On the DUF4429 domain-containing protein from Bacillus, the surface this nanobody covers has two kinds of chemistry. A loop presents a hydrophobic leucine and phenylalanine, while an arginine and nearby lysines supply positive charge.

Target sequence: MKSVKLVTGKLTVDNEKVTIKPNMINRLLGKRTIDIYFEDITKVDVRKPSLFTRGVISFKFTPRTGYKKGKIGLASQDNSLIFKKKHRKFIAEVVSTIGK

Starting nanobody: QVQLVESGGGLVQPGGSLRLSCAASRSLSSFSAVGWYRQAPGKERESVASHWGDDDILYADSVKGRFTISRDNAKNTVYLQMNSLKPEDTAVYYCTTRDLITGRMSWGQGTQVTVSS

Predicted complex (target, then binder):
């Protein structure tokens, strides 16, 4: 189990799921903590960071029964995190762990 | 609109030093990042250094340990101290900013740096 604070929230990965916990500002904007199980993930998209751009990791997934649709919903933005260049190793480990 | 004016380029021998300056027409606090790109003849423009804040300064691998980016917010000025210069550092150096709100990149006119015997 590994957990890293990124730009827009904390990303935690264990042996079966990722957990996205939005930072304080994004929680005030209505984003919620979500769990995304590996078996539900259909695609992991990564935009690489550069000296003048942040990276983005997005988890496309099939929602489980009972997922709450709300202000944030299950859109790809709700399941995305912005990260810095220094986070590249962790992001690569997450992608490798998921295998998608 | 932002105006960016570079200065401090010139001809220098290998191993020498130069300090580039970039005066911005707006407060540096209006940018999420400020920094430098360069372009050598016949090559693609490449990023050199970026300053996202005092604890978030990035360098291209080719210049780490030799170049230092800094800023003076009171003067709206960004600096690039270039030490231990090599012929492969020869390029036009562009001051570059990333707008805090829109993410739009802006560029200066460039200043020539030539490292040659």

All structures and binding outcomes here are computer predictions, not measurements. Residues are numbered sequentially along each chain, without an antibody numbering scheme.

At the start, the binder surrounds target Phe52 with Ala33 in CDR1, Tyr37 and Ser47 in the framework, Ser50 and Trp52 in CDR2, and Thr96 and Met105 in CDR3. Each design modifies the running best, initially this nanobody, and its changes are kept only if predicted binding improves.

What is the expected binding outcome of p.Ser50Tyr with p.Asp56Gln?

Result: Probably greatly diminished binding. Binder Ser50 hydrogen-bonds to the backbone of target Leu51, and Asp56, also in CDR2, forms salt bridges with target Arg54 and Lys84. The variant cannot be placed reliably. Tyrosine may crowd the loop, while glutamine gives up the complementary charge.

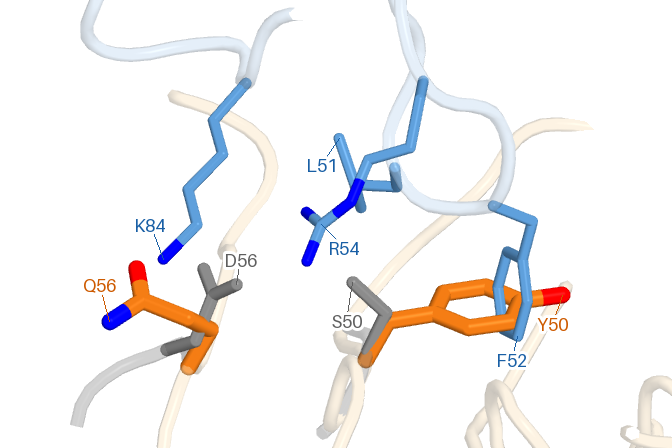
p.Ser50Tyr and p.Asp56Gln overlaid on the earlier pose, with old side chains gray, new ones orange, and target Leu51, Phe52, Arg54 and Lys84 blue. Throughout, dashed lines are the polar contacts of just the one model drawn; the text follows the consensus of the predictions, so the two can differ.

If p.Tyr59Gly and p.Arg98His went into the binder, would the complex be more or less stable?

Result: Much less stable, by prediction. Binder Tyr59 in CDR2 only grazes target Leu51, but Arg98 in CDR3 hydrogen-bonds to the backbone of target Phe52. No convincing arrangement emerges. Histidine may be too short for that bond, and glycine may loosen CDR2.

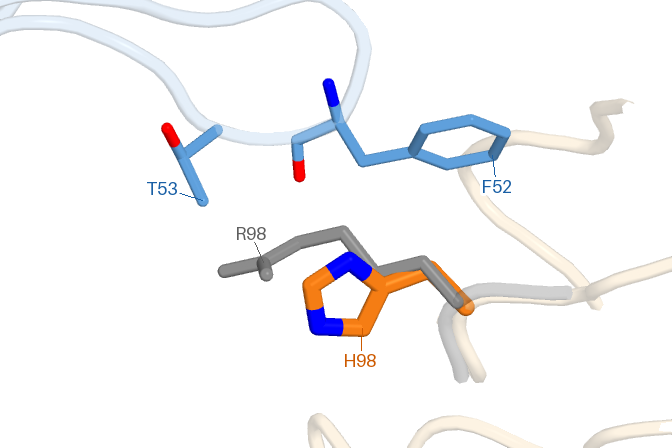
p.Arg98His overlaid on the earlier pose, beside target Phe52 and Thr53.

Is the variant with p.Asp55Gly and p.Met105Phe going to bind the target worse?

Result: No, it is predicted to bind better. Binder Phe105 packs against target Phe52, as methionine did, and a ring may suit that aromatic partner better. Position 55 in CDR2 has no consistent target contact before or after, yet its neighbours shift roles. Binder Asp54 gains salt bridges to target Arg54 and Lys84, while binder Asp56 lets go of that lysine. Glycine's flexibility may allow this, though either change could drive the improvement. Both join the running best.

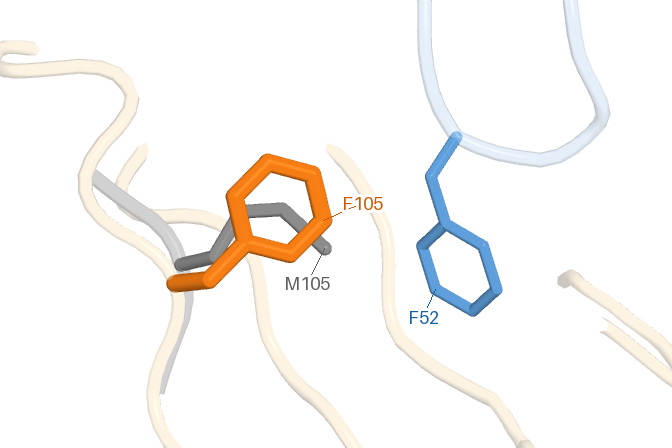
p.Met105Phe beside target Phe52.

Gain, loss or no change from p.Leu58Ile with p.Tyr59Gly?

Result: A predicted loss. In CDR2, Ile58 keeps leucine's packing against target Leu51 and adds target Lys85, while Gly59 only brushes them. These contacts do not explain the decline.

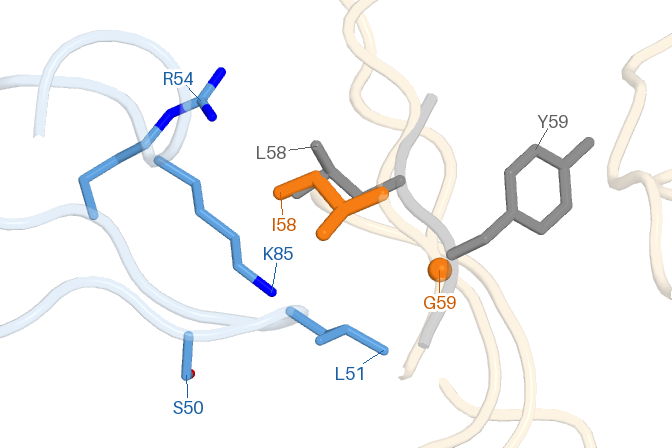
p.Leu58Ile and p.Tyr59Gly with target Ser50, Leu51, Arg54 and Lys85.

What should we expect from p.Asp56Gly with p.Phe105Trp?

Result: Probably far weaker binding. Glycine cannot keep binder Asp56's salt bridge to target Arg54, and tryptophan may be too large for the spot where binder Phe105 meets target Phe52. There is no dependable pose in which to check either idea.

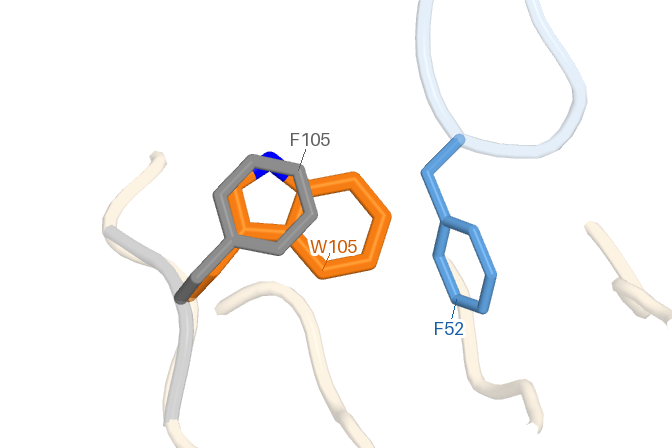
p.Phe105Trp overlaid on the earlier pose, next to target Phe52.

Would p.Asp54Ile and p.Tyr59Asp make the complex more or less stable?

Result: Far less stable in the model. Isoleucine removes the binder charge that pairs with target Arg54 and Lys84, and aspartate replaces a ring at the edge of target Leu51. The binder's placement becomes uncertain, suggesting that an acid at 59 cannot stand in for one at 54.

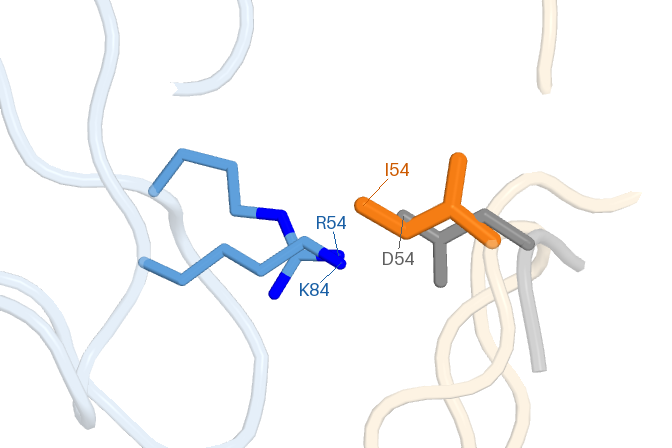
p.Asp54Ile overlaid on the earlier pose, with target Arg54 and Lys84.

Will the design with p.Ser50Gly and p.Thr96Tyr bind worse?

Result: Yes, far worse, according to the prediction. Binder Ser50 and Thr96 both lie against target Phe52, and the variant finds no clear fit. Glycine strips away serine's hydroxyl, while tyrosine may occupy space the target's ring needs.

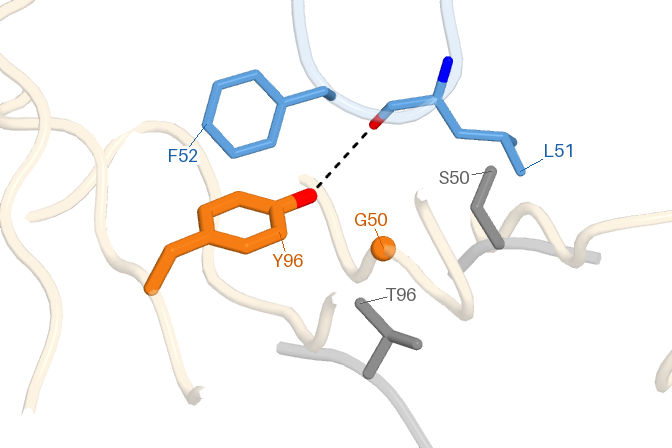
p.Ser50Gly and p.Thr96Tyr with target Leu51 and Phe52.

Gain, loss or no change from p.Tyr59Asn with p.Arg98Tyr?

Result: A computed loss. Binder Tyr98 packs against target Phe52 and Thr53, replacing arginine's backbone hydrogen bond. Binder Leu100 gains contact with target Arg54, and binder position 59 still only skims target Leu51. The extra packing may not repay the lost bond, although Asn59 could also contribute.

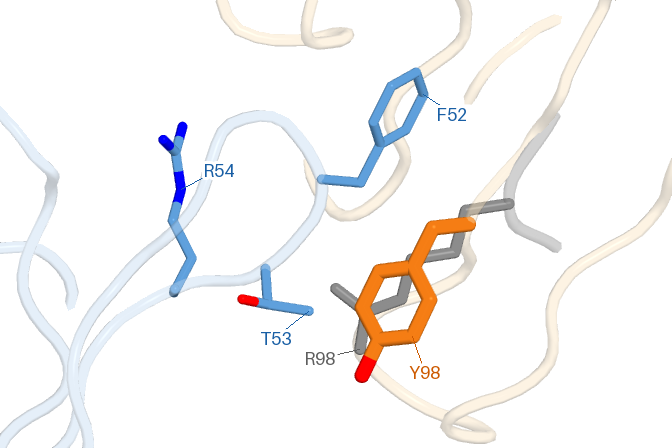
p.Arg98Tyr with target Phe52, Thr53 and Arg54.

What is the expected outcome of p.Asp56Arg with p.Thr96Gly?

Result: Probably sharply diminished binding. Arginine puts a positive charge where binder Asp56 pairs with target Arg54, inviting repulsion. Glycine removes the threonine side chain that rests against target Phe52. No trustworthy pose remains.

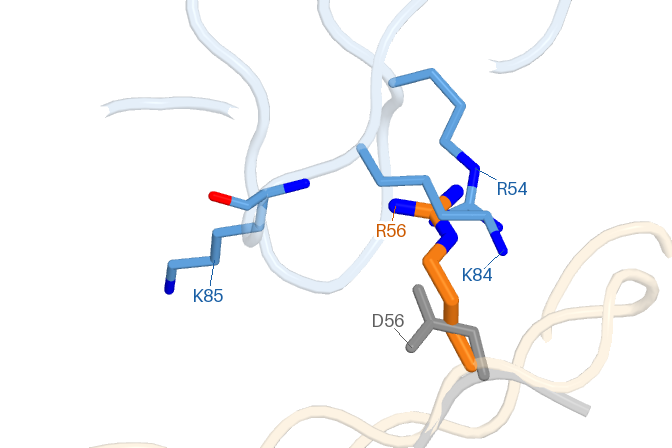
p.Asp56Arg overlaid on the earlier pose, near target Arg54, Lys84 and Lys85.

With p.Ser50Asn and p.Arg98Ala in the binder, would the complex be more or less stable?

Result: Predicted to be much less stable. Both original residues hydrogen-bond to the target's backbone, at Leu51 and Phe52 respectively. The new contacts are unresolved, but alanine's side chain cannot make such a bond, and asparagine, though polar, may have unsuitable reach.

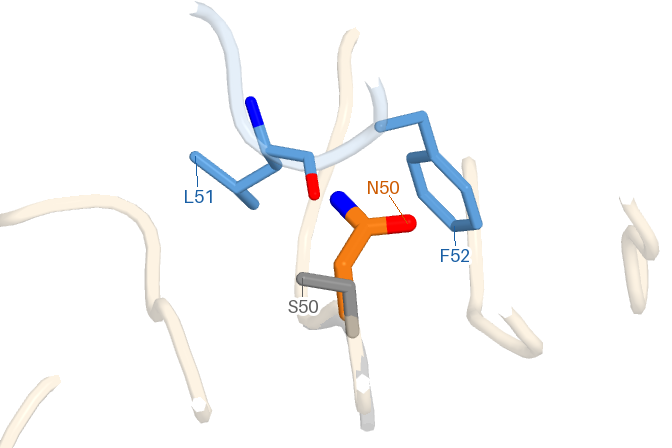
p.Ser50Asn overlaid on the earlier pose, beside target Leu51 and Phe52.

Is the variant with p.Ser50Phe and p.Trp52Gly going to bind worse?

Result: Yes, predicted binding is far worse. Binder Trp52 lies along the target loop from Leu51 to Arg54 and, like binder Ser50, hydrogen-bonds to target Leu51's backbone. Glycine removes that broad surface, and a ring at 50 apparently cannot compensate, as the model settles on no clear pose.

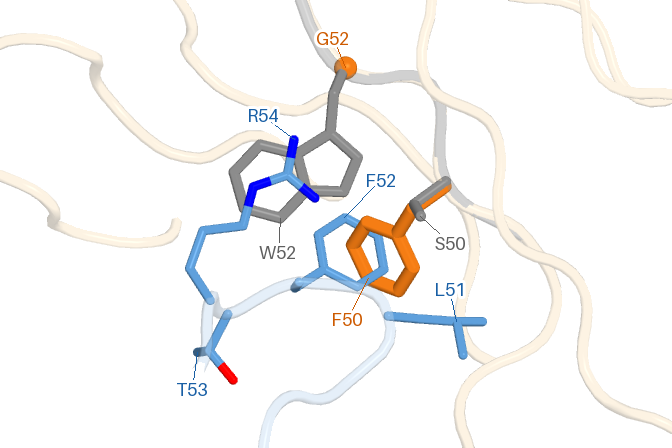
p.Ser50Phe and p.Trp52Gly overlaid on the earlier pose, with target Leu51 through Arg54.

Gain, loss or no change from p.Ser50Leu with p.Leu58Phe?

Result: A large predicted loss. Binder Ser50 and Leu58 both touch target Leu51, and their larger replacements leave the docking uncertain. Hydrophobic side chains generally suit a leucine partner, but here they may crowd it, and serine's hydroxyl is gone.

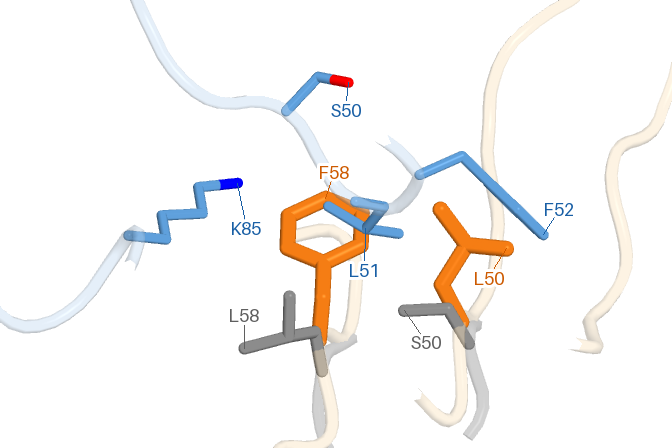
p.Ser50Leu and p.Leu58Phe overlaid on the earlier pose, near target Leu51, Phe52 and Lys85.

What should p.Asp56Asn with p.Leu58Tyr do to binding?

Result: Probably weaken it greatly. Asparagine keeps the shape of binder Asp56 but lacks the charge for its salt bridge with target Arg54. Tyrosine adds bulk beside target Leu51. Either could be responsible, and the variant has no reliable placement.

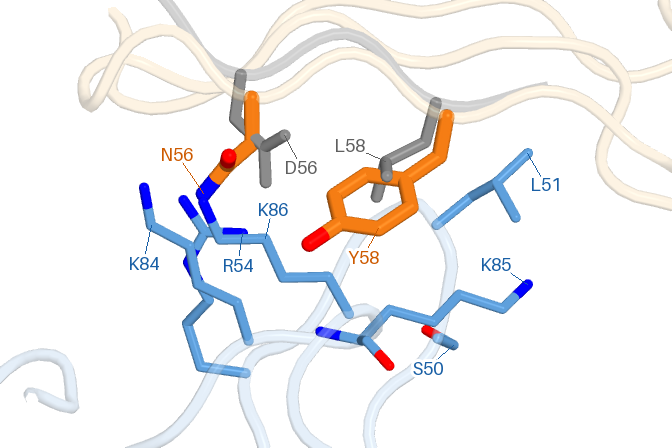
p.Asp56Asn and p.Leu58Tyr overlaid on the earlier pose, near target Leu51, Arg54, Lys84 and Lys85.

If p.Ser50Val and p.Arg98Thr went in, would the complex be more or less stable?

Result: Much less stable, as modelled. Valine has no hydroxyl to offer target Leu51's backbone, and threonine probably cannot reach target Phe52's backbone as arginine does. This remains an inference, since no firm pose emerges.

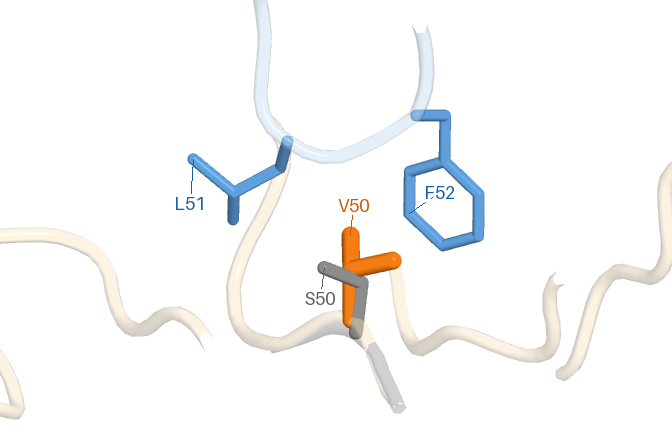
p.Ser50Val overlaid on the earlier pose, with target Leu51 and Phe52.

Will p.Leu58Phe with p.Phe105Tyr make binding worse?

Result: Yes, far worse in the prediction. Binder Leu58 and Phe105 pack against target Leu51 and Phe52 respectively, and where their replacements sit is unclear. A ring at 58 may fit poorly, or tyrosine may bury a hydroxyl without a partner.

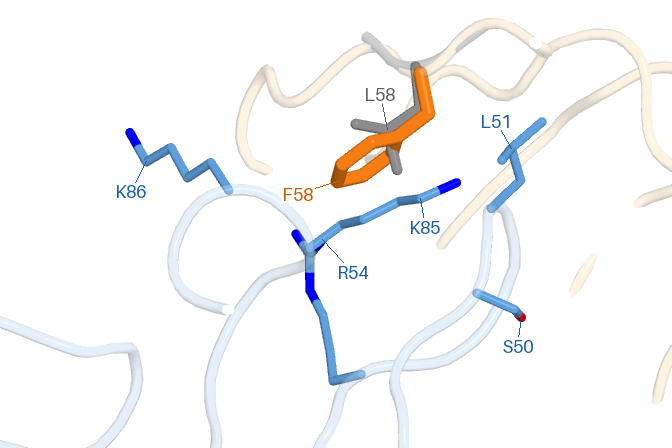
p.Leu58Phe overlaid on the earlier pose, near target Leu51, Arg54 and Lys85.

Gain, loss or no change from p.Ala33Val with p.Leu58Asn?

Result: A predicted gain. Binder Val33 keeps alanine's contact with target Phe52 and may fill the space more snugly. Binder Asn58 still meets target Leu51 and adds target Lys85. Isoleucine reached that lysine too, so if position 58 helps, its polarity may be why. Binder Asp56 regains packing against target Lys84, while framework Lys64 comes near target Lys85, a potentially repulsive pairing. Neither change can take sole credit, and both enter the running best.

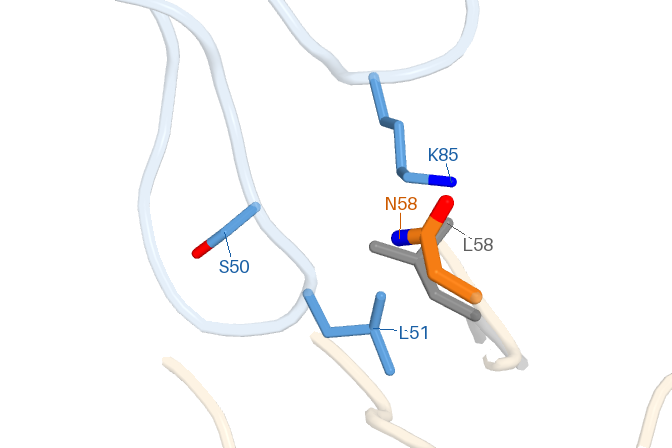
p.Leu58Asn with target Ser50, Leu51 and Lys85.

What is the expected binding outcome of p.Ser50Arg with p.Tyr59Ser?

Result: Probably greatly diminished binding. Arginine brings length and charge to the place where binder Ser50 meets target Leu51 and Phe52. Binder Tyr59 has only glancing contact with target Leu51 and Lys85, though it may support CDR2. The variant cannot be positioned with confidence.

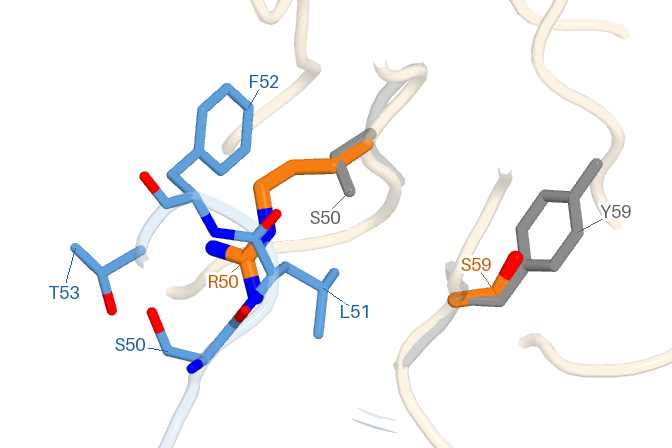
p.Ser50Arg and p.Tyr59Ser overlaid on the earlier pose, with target Ser50 through Thr53.

The best design overall carries p.Ala33Val, p.Asp55Gly, p.Leu58Asn and p.Met105Phe. Its predicted binding is far better than the starting nanobody's, with moderate confidence in the modelled interface.

Final sequence: QVQLVESGGGLVQPGGSLRLSCAASRSLSSFSVVGWYRQAPGKERESVASHWGDGDINYADSVKGRFTISRDNAKNTVYLQMNSLKPEDTAVYYCTTRDLITGRFSWGQGTQVTVSS

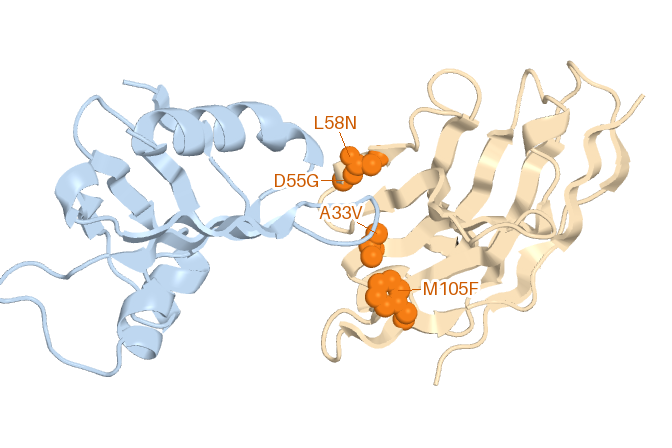
The final complex, with the target pale blue, the binder pale orange and side chains that differ from the start as orange spheres.

So what does this target want? The predictions favor a close-fitting pocket for target Phe52, lined by binder Val33, Tyr37, Ser47, Ser50, Trp52, Thr96 and Phe105. A small hydroxyl-bearing residue at binder position 50 and a broad aromatic at 52 also hold the backbone of target Leu51. Beside the pocket, the predictions favor acids at binder positions 54 and 56 facing target Arg54 and Lys84, with glycine between them, and a compact asparagine at 58 against target Leu51 and Lys85.

Because the changes come in pairs, the warnings are patterns and do not prove any single cause. The predictions disfavor designs that replace binder Ser50, Trp52 or Thr96, remove either acid, put a ring at 58, or go larger than phenylalanine at 105. They also favor keeping binder Tyr59 and Arg98, although neither is among the final model's main contacts.